Nanobody variants against a HicB family protein

The target is a bacterial HicB family protein, possibly a single domain of it: MKNMMEYEGYFGSVNYNDEDEVFYGKVEYIRSLISYEGHDVPSLKANFQEAVDDYLVICKDQGIEPEKPFKGSFNIRTGSDLHRQAAIAAQQRGMNLNKFIAEAIKEYLK

The starting binder is a nanobody (VHH): EVQLLESGGGEVQPGGSLRLSCAASGFLLSINRNSWYRQAPGKQREWVSTIGLLGGLKYAESVKGRFTISRDNAKNTLYLQMSSLRAEDTAVYYCATRVTTVSGGLITIQTYWGQGTLVTVKP

Backbone model:
Amino acid sequence: MKNMMEYEGYFGSVNYNDEDEVFYGKVEYIRSLISYEGHDVPSLKANFQEAVDDYLVICKDQGIEPEKPFKGSFNIRTGSDLHRQAAIAAQQRGMNLNKFIAEAIKEYLK
Amino acid sequence: EVQLLESGGGEVQPGGSLRLSCAASGFLLSINRNSWYRQAPGKQREWVSTIGLLGGLKYAESVKGRFTISRDNAKNTLYLQMSSLRAEDTAVYYCATRVTTVSGGLITIQTYWGQGTLVTVKP
Repeated sequence: MKNMMEYEGYFGSVNYNDEDEVFYGKVEYIRSLISYEGHDVPSLKANFQEAVDDYLVICKDQGIEPEKPFKGSFNIRTGSDLHRQAAIAAQQRGMNLNKFIAEAIKEYLK
Repeated sequence: EVQLLESGGGEVQPGGSLRLSCAASGFLLSINRNSWYRQAPGKQREWVSTIGLLGGLKYAESVKGRFTISRDNAKNTLYLQMSSLRAEDTAVYYCATRVTTVSGGLITIQTYWGQGTLVTVKP
């Protein structure tokens, strides 16, 4: 990811607040709000990595499956009619529904 | 309401000792990462010491062997025992906690700061 720190498969944003002379950011592409700050680049990186480590420890302690950005797997709700149409279209093309949906997303992103 | 309140600062002669306290309310220190920072006049705030989530203790090189971080879970209070104090230890000392909230399977981690307590080591 461009202009982000990366650690253990997580991505951290980097921002600067001139009024407070502080770098800050959060872990991106997950729903949890995992924030960090630092007063220079080395401390910002260290605090990002610590925040990710702390998040993983807390998930284990709480019995929560850690969120992962871009796992390649997600749930959608389409309603019954669109679900039926997608299933029929996938069958007609000789592919399973997952593959059909992935191709449809790829085509839409063009 | 999350609050951190430092106390125990004051004036001390070189070579002296002080014990700083940080009383926490609205959350438990024992399940969060707790740190001390300090800021000398005209300088950026710098890290001093941390108790990690698993209890590991870490110290900045400048204070190793002189400062001891500890926590009393029953009193929900973080301490910094400072000894062999030097003029360069003069600063406002801040307690900081990376507080975790869990709700609906989502985790929020944010850093909260106390107001600081002044430590002055006389020249």

The site combines a target strand, including Leu33 to Ser35, with a helix bearing acidic Glu50 and Asp54 and hydrophobic Tyr55 and Ile58. The binder's CDR3 pairs with the strand through backbone hydrogen bonds, while its Arg33 and Arg98 meet the acids. Numbering is sequential along each chain and follows no antibody scheme. All structures and binding effects here are computed, not measured.

The Ile107→Asn mutant, in CDR3, ranks far lower than the start. Ile107 nestles among target Ile34, Tyr55, Ile58, Cys59 and Ile64, whereas the mutant has no reliable modelled placement. A polar amide probably suits this hydrophobic pocket poorly.

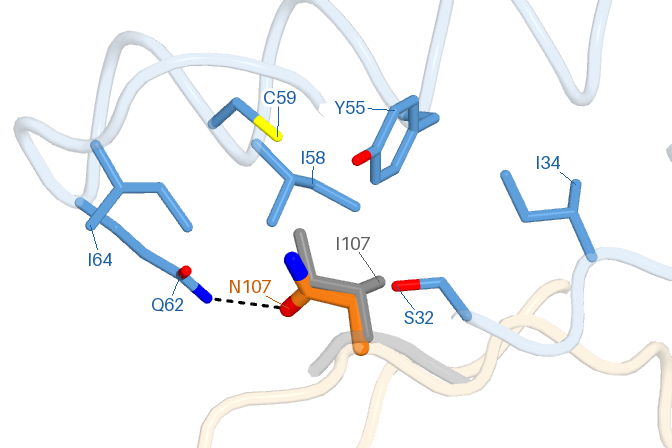
Ile107→Asn with target Ser32, Ile34, Tyr55, Ile58, Cys59, Gln62 and Ile64; close-ups show the old side chain gray, the new one orange and target residues blue. Throughout, dashed lines are the polar contacts of just the one model drawn; the text counts only contacts that most of the models share.

Arg33→Tyr, in CDR1, is predicted to be strongly deleterious. The arginine forms salt bridges with target Glu50 and Asp54. The mutant's position is uncertain, but losing a positive charge beside these acids is a plausible cause.

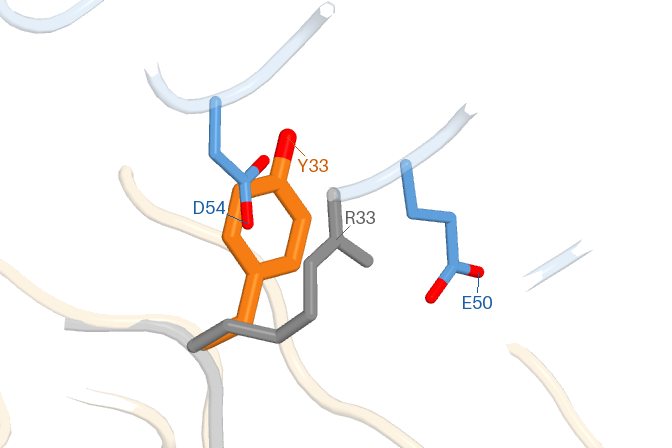
Arg33→Tyr, laid onto the earlier design's pose, with target Glu50 and Asp54.

Leu53→Gly, in CDR2, is predicted to be neutral, and the start remains the running best. Leucine rests against target Asp54, Val57 and Ile58, while glycine makes no lasting contact. Binder Gln110 gains packing with target Leu33, and binder Arg33 loses its packing with target Glu50. The leucine's contacts appear dispensable.

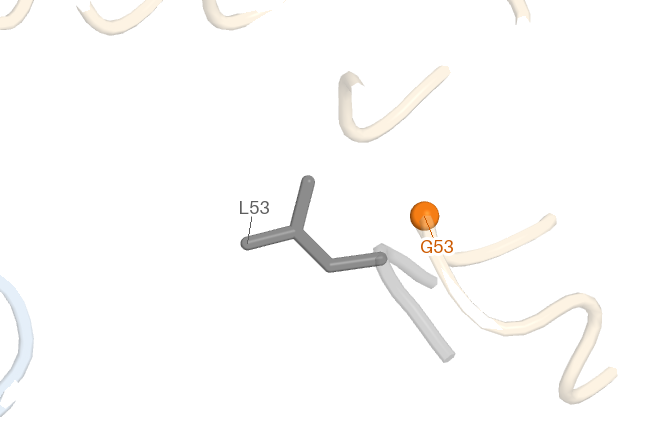
Leu53→Gly, with the old binder laid onto the new pose.

With Arg33→Gln and Ile107→Pro together, computed binding goes down sharply, and no trustworthy complex emerges. Glutamine lacks the charge that meets target Glu50 and Asp54, and proline may disrupt backbone pairing with target Leu33. Either edit could be responsible.

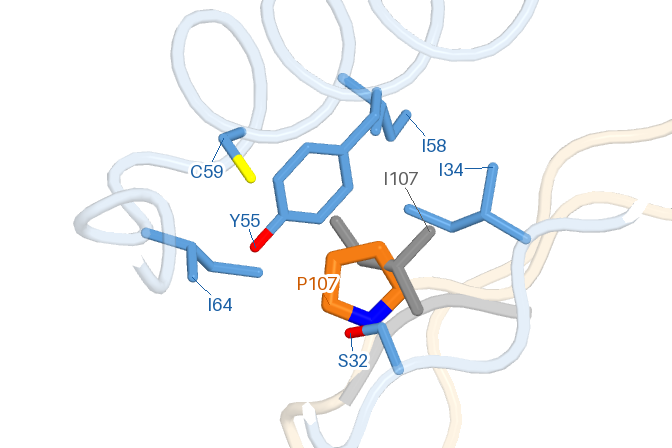
Ile107→Pro with target Ser32, Ile34, Tyr55, Ile58, Cys59 and Ile64.

The mutant combining Leu29→Val in CDR1 and Gly105→Ser in CDR3 ranks higher and becomes the running best. Binder position 29 makes no consistent target contact with either side chain. Gly105 only grazes target Ile64, and serine also brushes target Arg31 and Ser32. Such faint contacts do not explain the gain, and neither edit can be credited alone.

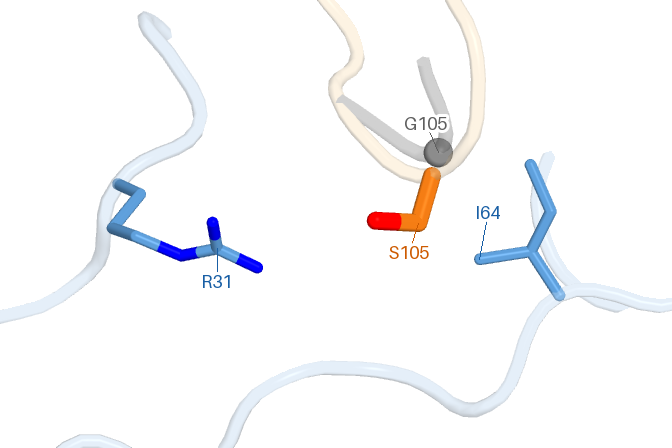
Gly105→Ser with target Arg31 and Ile64.

Adding Leu53→Arg and the CDR3 edit Gly104→Lys is computed to be unfavorable. Leucine's packing on the helix gives way to glancing contact with target Asp54 and Ile58, while binder position 104 skims target Ile64 as before. Binder Arg98 gains packing with target Glu50, but binder Arg33 loses its salt bridge to target Asp54, which may be the greater cost.

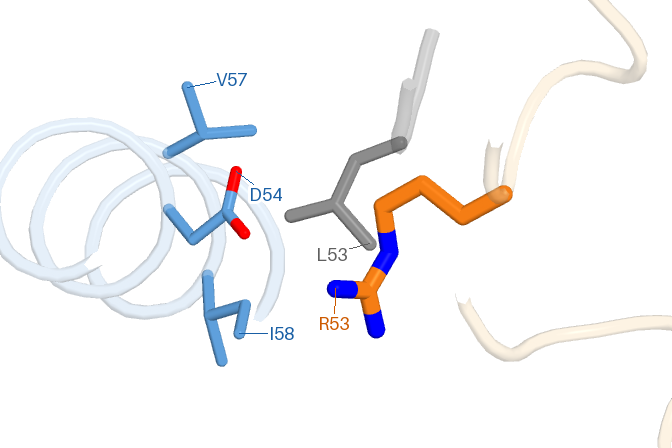
Leu53→Arg with target Asp54, Val57 and Ile58.

Ile107→Leu ranks about level with the running best and is not kept. Leucine preserves the backbone hydrogen bonds to target Ser32 and Leu33 and the packing with Tyr55, Ile58 and Cys59, though not with Ile34 or Ile64. The pocket seems to accept another aliphatic side chain of the same size.

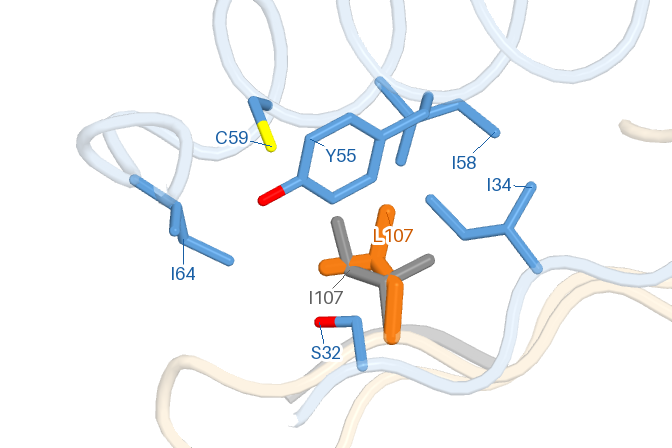
Ile107→Leu with target Ser32, Ile34, Tyr55, Ile58, Cys59 and Ile64.

With Leu53→Lys, the modelled interaction gets weaker. Lysine trades leucine's packing for a salt bridge to target Asp54, and binder Arg33 again loses its own, suggesting competition for that acid. The binder also loses Arg98's bridge to target Glu50 and Arg45's contact with target His39. New contacts with target Glu21, Ser35 and Glu37 apparently do not compensate.

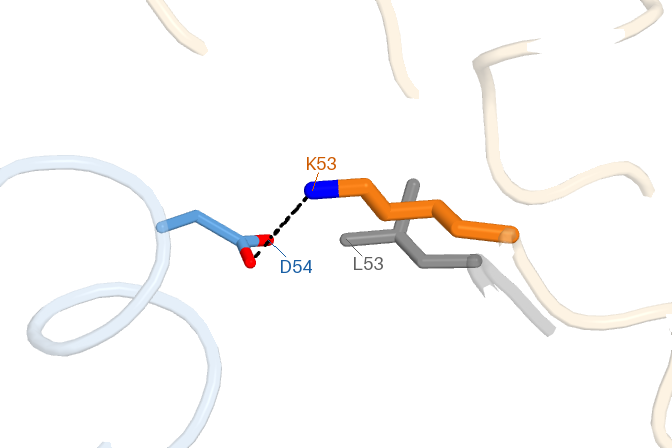
Leu53→Lys with target Asp54, the old binder laid onto the new pose.

Leu53→Gln paired with Ile109→Asn ranks far lower. In CDR3, Ile109 hydrogen-bonds through its backbone to target Leu33 and Ser35 and lies against Ile34, Asp54 and Tyr55. The mutant cannot be placed with confidence. Since binder position 53 tolerates glycine, the polar edit at 109 is the likelier cause, though it is not isolated.

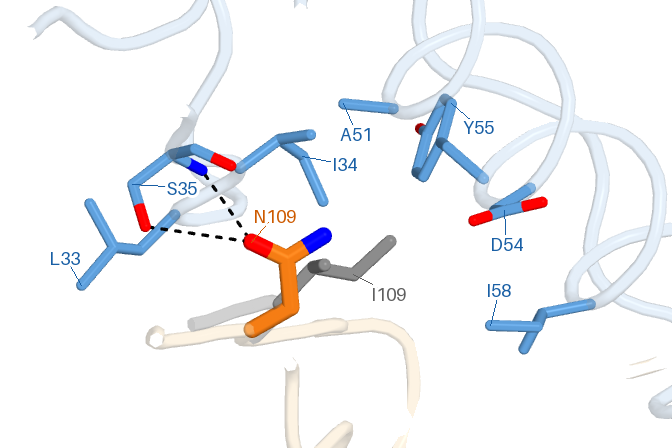
Ile109→Asn with target Leu33, Ile34, Ser35, Ala51, Asp54, Tyr55 and Ile58.

Thr111→Tyr, in CDR3, is computed to be highly unfavorable. Threonine just reaches target Ser35, whereas tyrosine packs against target Glu37. The ring may be too bulky beside the paired strands, but the contacts do not account for so large a drop.

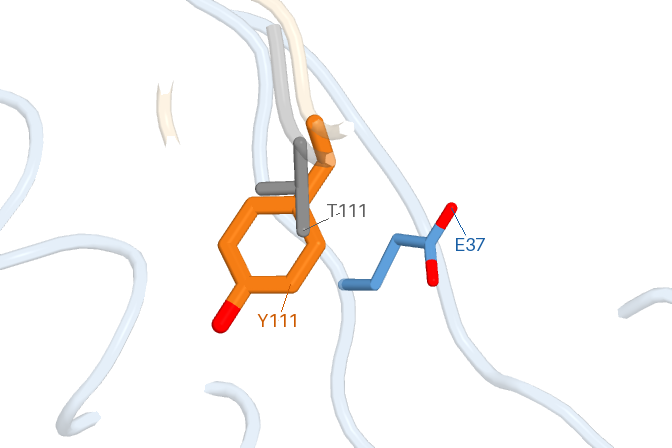
Thr111→Tyr with target Glu37.

Leu106→His, also in CDR3, sends computed binding far down. Leucine lies along target Arg31, while histidine hydrogen-bonds to that residue's backbone and leans on target Ser32. Neighboring binder Ile107 loses its packing with target Ile34, so the leucine may help seat the loop in the pocket.

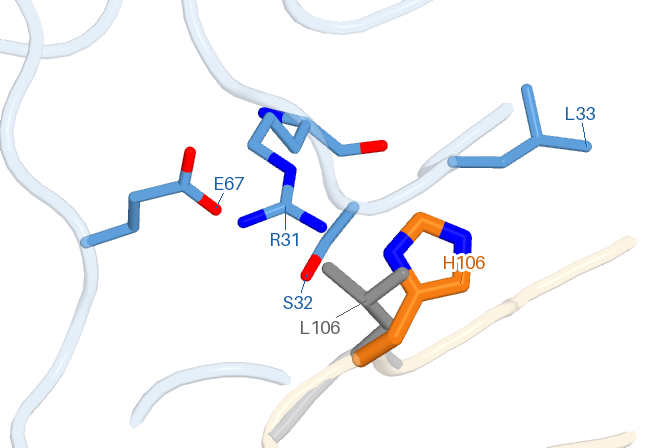
Leu106→His with target Arg31, Ser32, Leu33 and Glu67.

The CDR3 edits Arg98→Lys and Ile109→His are together predicted to be severely deleterious, leaving the binding geometry unresolved. Lysine retains the charge that arginine offers target Glu50 and Asp54. Histidine puts a polar ring where isoleucine meets target Ile34 and Tyr55, which looks more disruptive, although the effects cannot be separated.

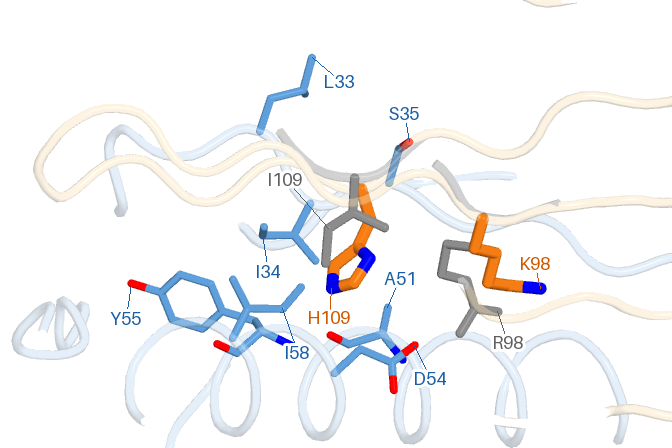
Ile109→His and Arg98→Lys, laid onto the earlier design's pose, with target Leu33, Ile34, Ser35, Ala51, Asp54, Tyr55 and Ile58.

Val102→Tyr with Leu106→Ser, both in CDR3, ranks far below the running best. Tyrosine packs against target Ile58, Gln62 and Ile64, which valine only brushes, and serine replaces packing on target Arg31 with a hydrogen bond. Meanwhile binder Ile107 loses its packing with target Ile34, Ile58 and Cys59. The new contacts seem to come at the pocket's expense.

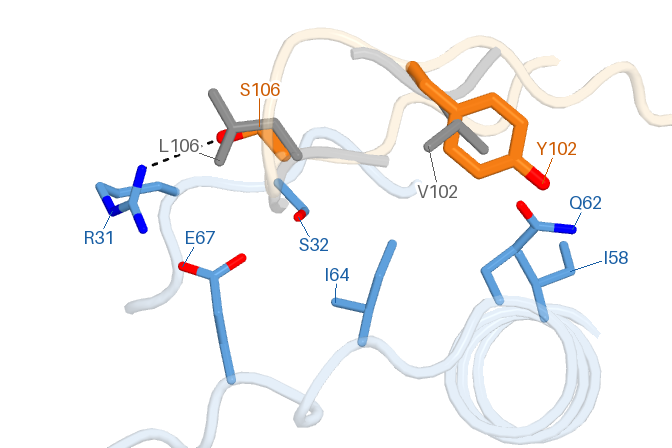
Val102→Tyr and Leu106→Ser with target Arg31, Ser32, Ile58, Gln62, Ile64 and Glu67.

When Leu53→Glu accompanies Arg98→Phe, the modelled interaction gets much weaker, and no dependable arrangement is found. Glutamate may be repelled by target Asp54, where leucine sits. A rigid phenyl ring may also fit badly where arginine reaches target Glu50 and Asp54.

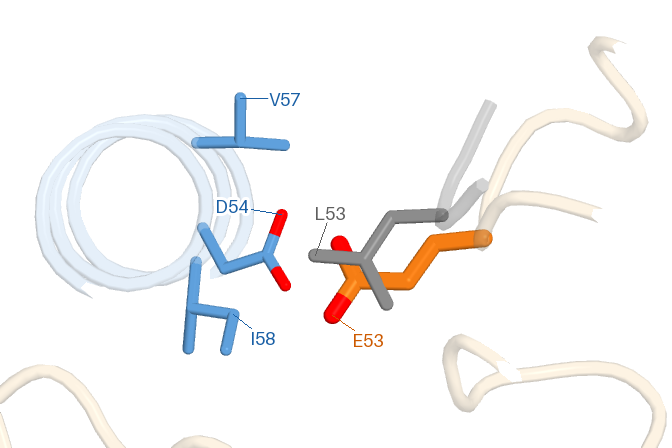
Leu53→Glu, laid onto the earlier design's pose, with target Asp54, Val57 and Ile58.

Arg98→Met is predicted to be beneficial and joins the running best. The salt bridges to target Glu50 and Asp54 give way to packing against target Ala51. With binder Arg33 already serving those acids, a flexible nonpolar chain may be worth more here than another charge that must shed water.

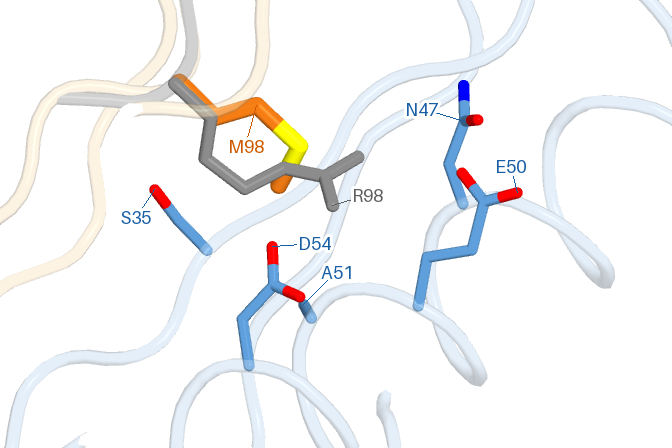
Arg98→Met with target Ser35, Asn47, Glu50, Ala51 and Asp54.

Thr100→Pro and Val102→Thr, in CDR3, are jointly computed to be very unfavorable. Proline keeps threonine's packing with target Ile58, and Thr102 turns a light touch on target Gln62 into a hydrogen bond. Binder Trp113, in the framework, loses its packing with target His39. These modest shifts leave the drop largely unexplained, though proline might strain the loop.

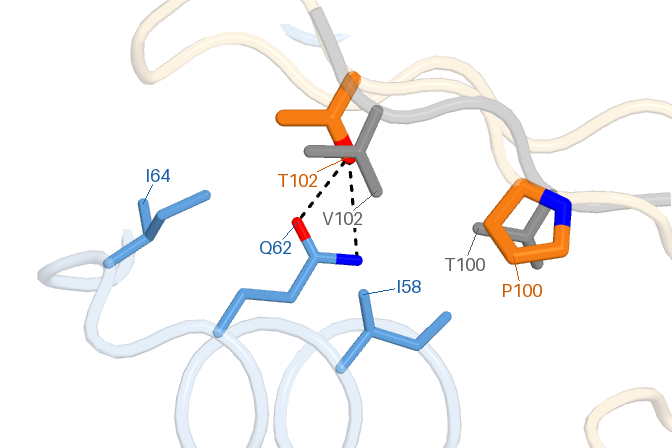
Val102→Thr and Thr100→Pro with target Ile58, Gln62 and Ile64.

The Ile107→Tyr mutant ranks far lower and has no convincing bound position. The pocket that isoleucine fills between target Ile34 and the helix probably cannot hold a large ring with a hydroxyl. Alongside the asparagine and leucine results, this suggests that both size and hydrophobicity matter.

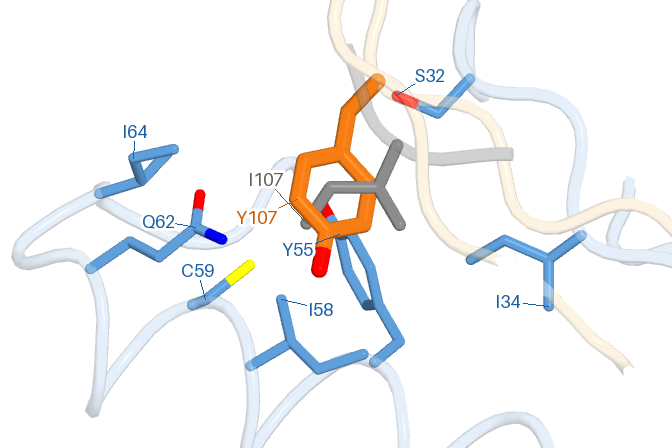
Ile107→Tyr with target Ser32, Ile34, Tyr55, Ile58, Cys59, Gln62 and Ile64.

With Ile109→Lys, computed binding goes down steeply, and the new contacts cannot be read reliably. Although target Asp54 is close, isoleucine also covers target Ile34 and Tyr55, where burying a charge is likely to be costly.

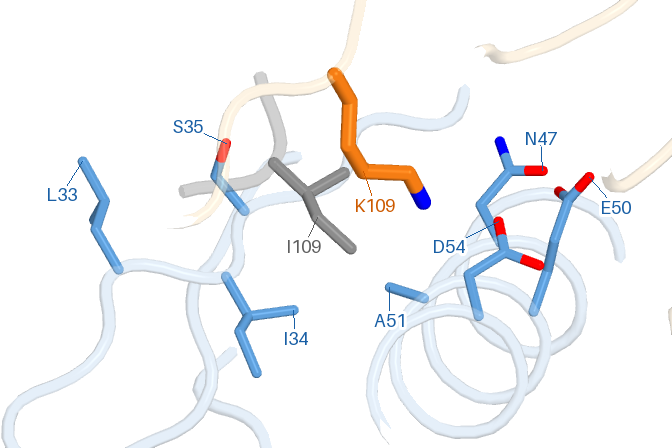
Ile109→Lys with target Leu33, Ile34, Ser35, Asn47, Glu50, Ala51 and Asp54.

Ile31→Lys, in the binder's CDR1, ranks higher and is carried forward. Neither side chain holds a stable contact with the target, although binder Thr111 gains packing with target Glu37. Longer-range attraction to the acidic helix is possible, but no direct contact at the edited position explains the gain.

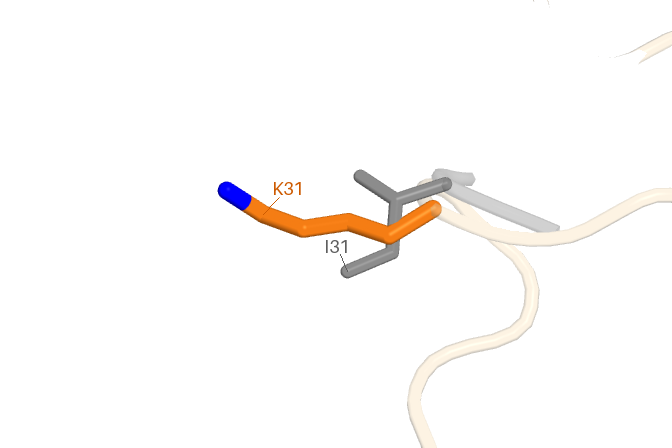
The binder's Ile31→Lys edit in close-up.

The best design overall carries Leu29→Val, Ile31→Lys, Arg98→Met and Gly105→Ser, ranks far higher than the start, and has a confidently predicted interface: EVQLLESGGGEVQPGGSLRLSCAASGFLVSKNRNSWYRQAPGKQREWVSTIGLLGGLKYAESVKGRFTISRDNAKNTLYLQMSSLRAEDTAVYYCATMVTTVSGSLITIQTYWGQGTLVTVKP

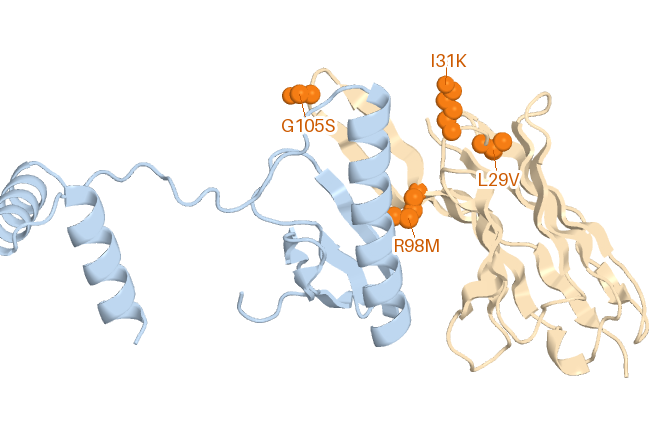
The whole final complex, with the target pale blue, the binder pale orange and side chains that differ from the start as orange spheres.

Against this target, the predictions favor a CDR3 that pairs its backbone with target Leu33 and Ser35 and sets aliphatic side chains between the strand and the helix. Binder position 107 takes isoleucine or leucine, while asparagine and tyrosine fare badly. Isoleucine is preferred at 109, where only polar or charged replacements are sampled, and leucine at 106, against target Arg31. In the final model, binder Thr100, Thr108 and Thr111 flank this core, and framework residues Gln44, Arg45 and Trp113 extend the interface to target His39.

At the acidic helix, the predictions favor binder Arg33 bridging target Glu50 and Asp54, methionine at binder position 98 against target Ala51, and lysine at binder position 31, out of steady contact. Binder position 53 can be leucine or glycine, but every mutant with a charge there ranks lower. The predictions also argue against tyrosine at 111, polar residues at 106, and added contacts that come with poorer packing of Ile107 or the loss of an Arg33 salt bridge.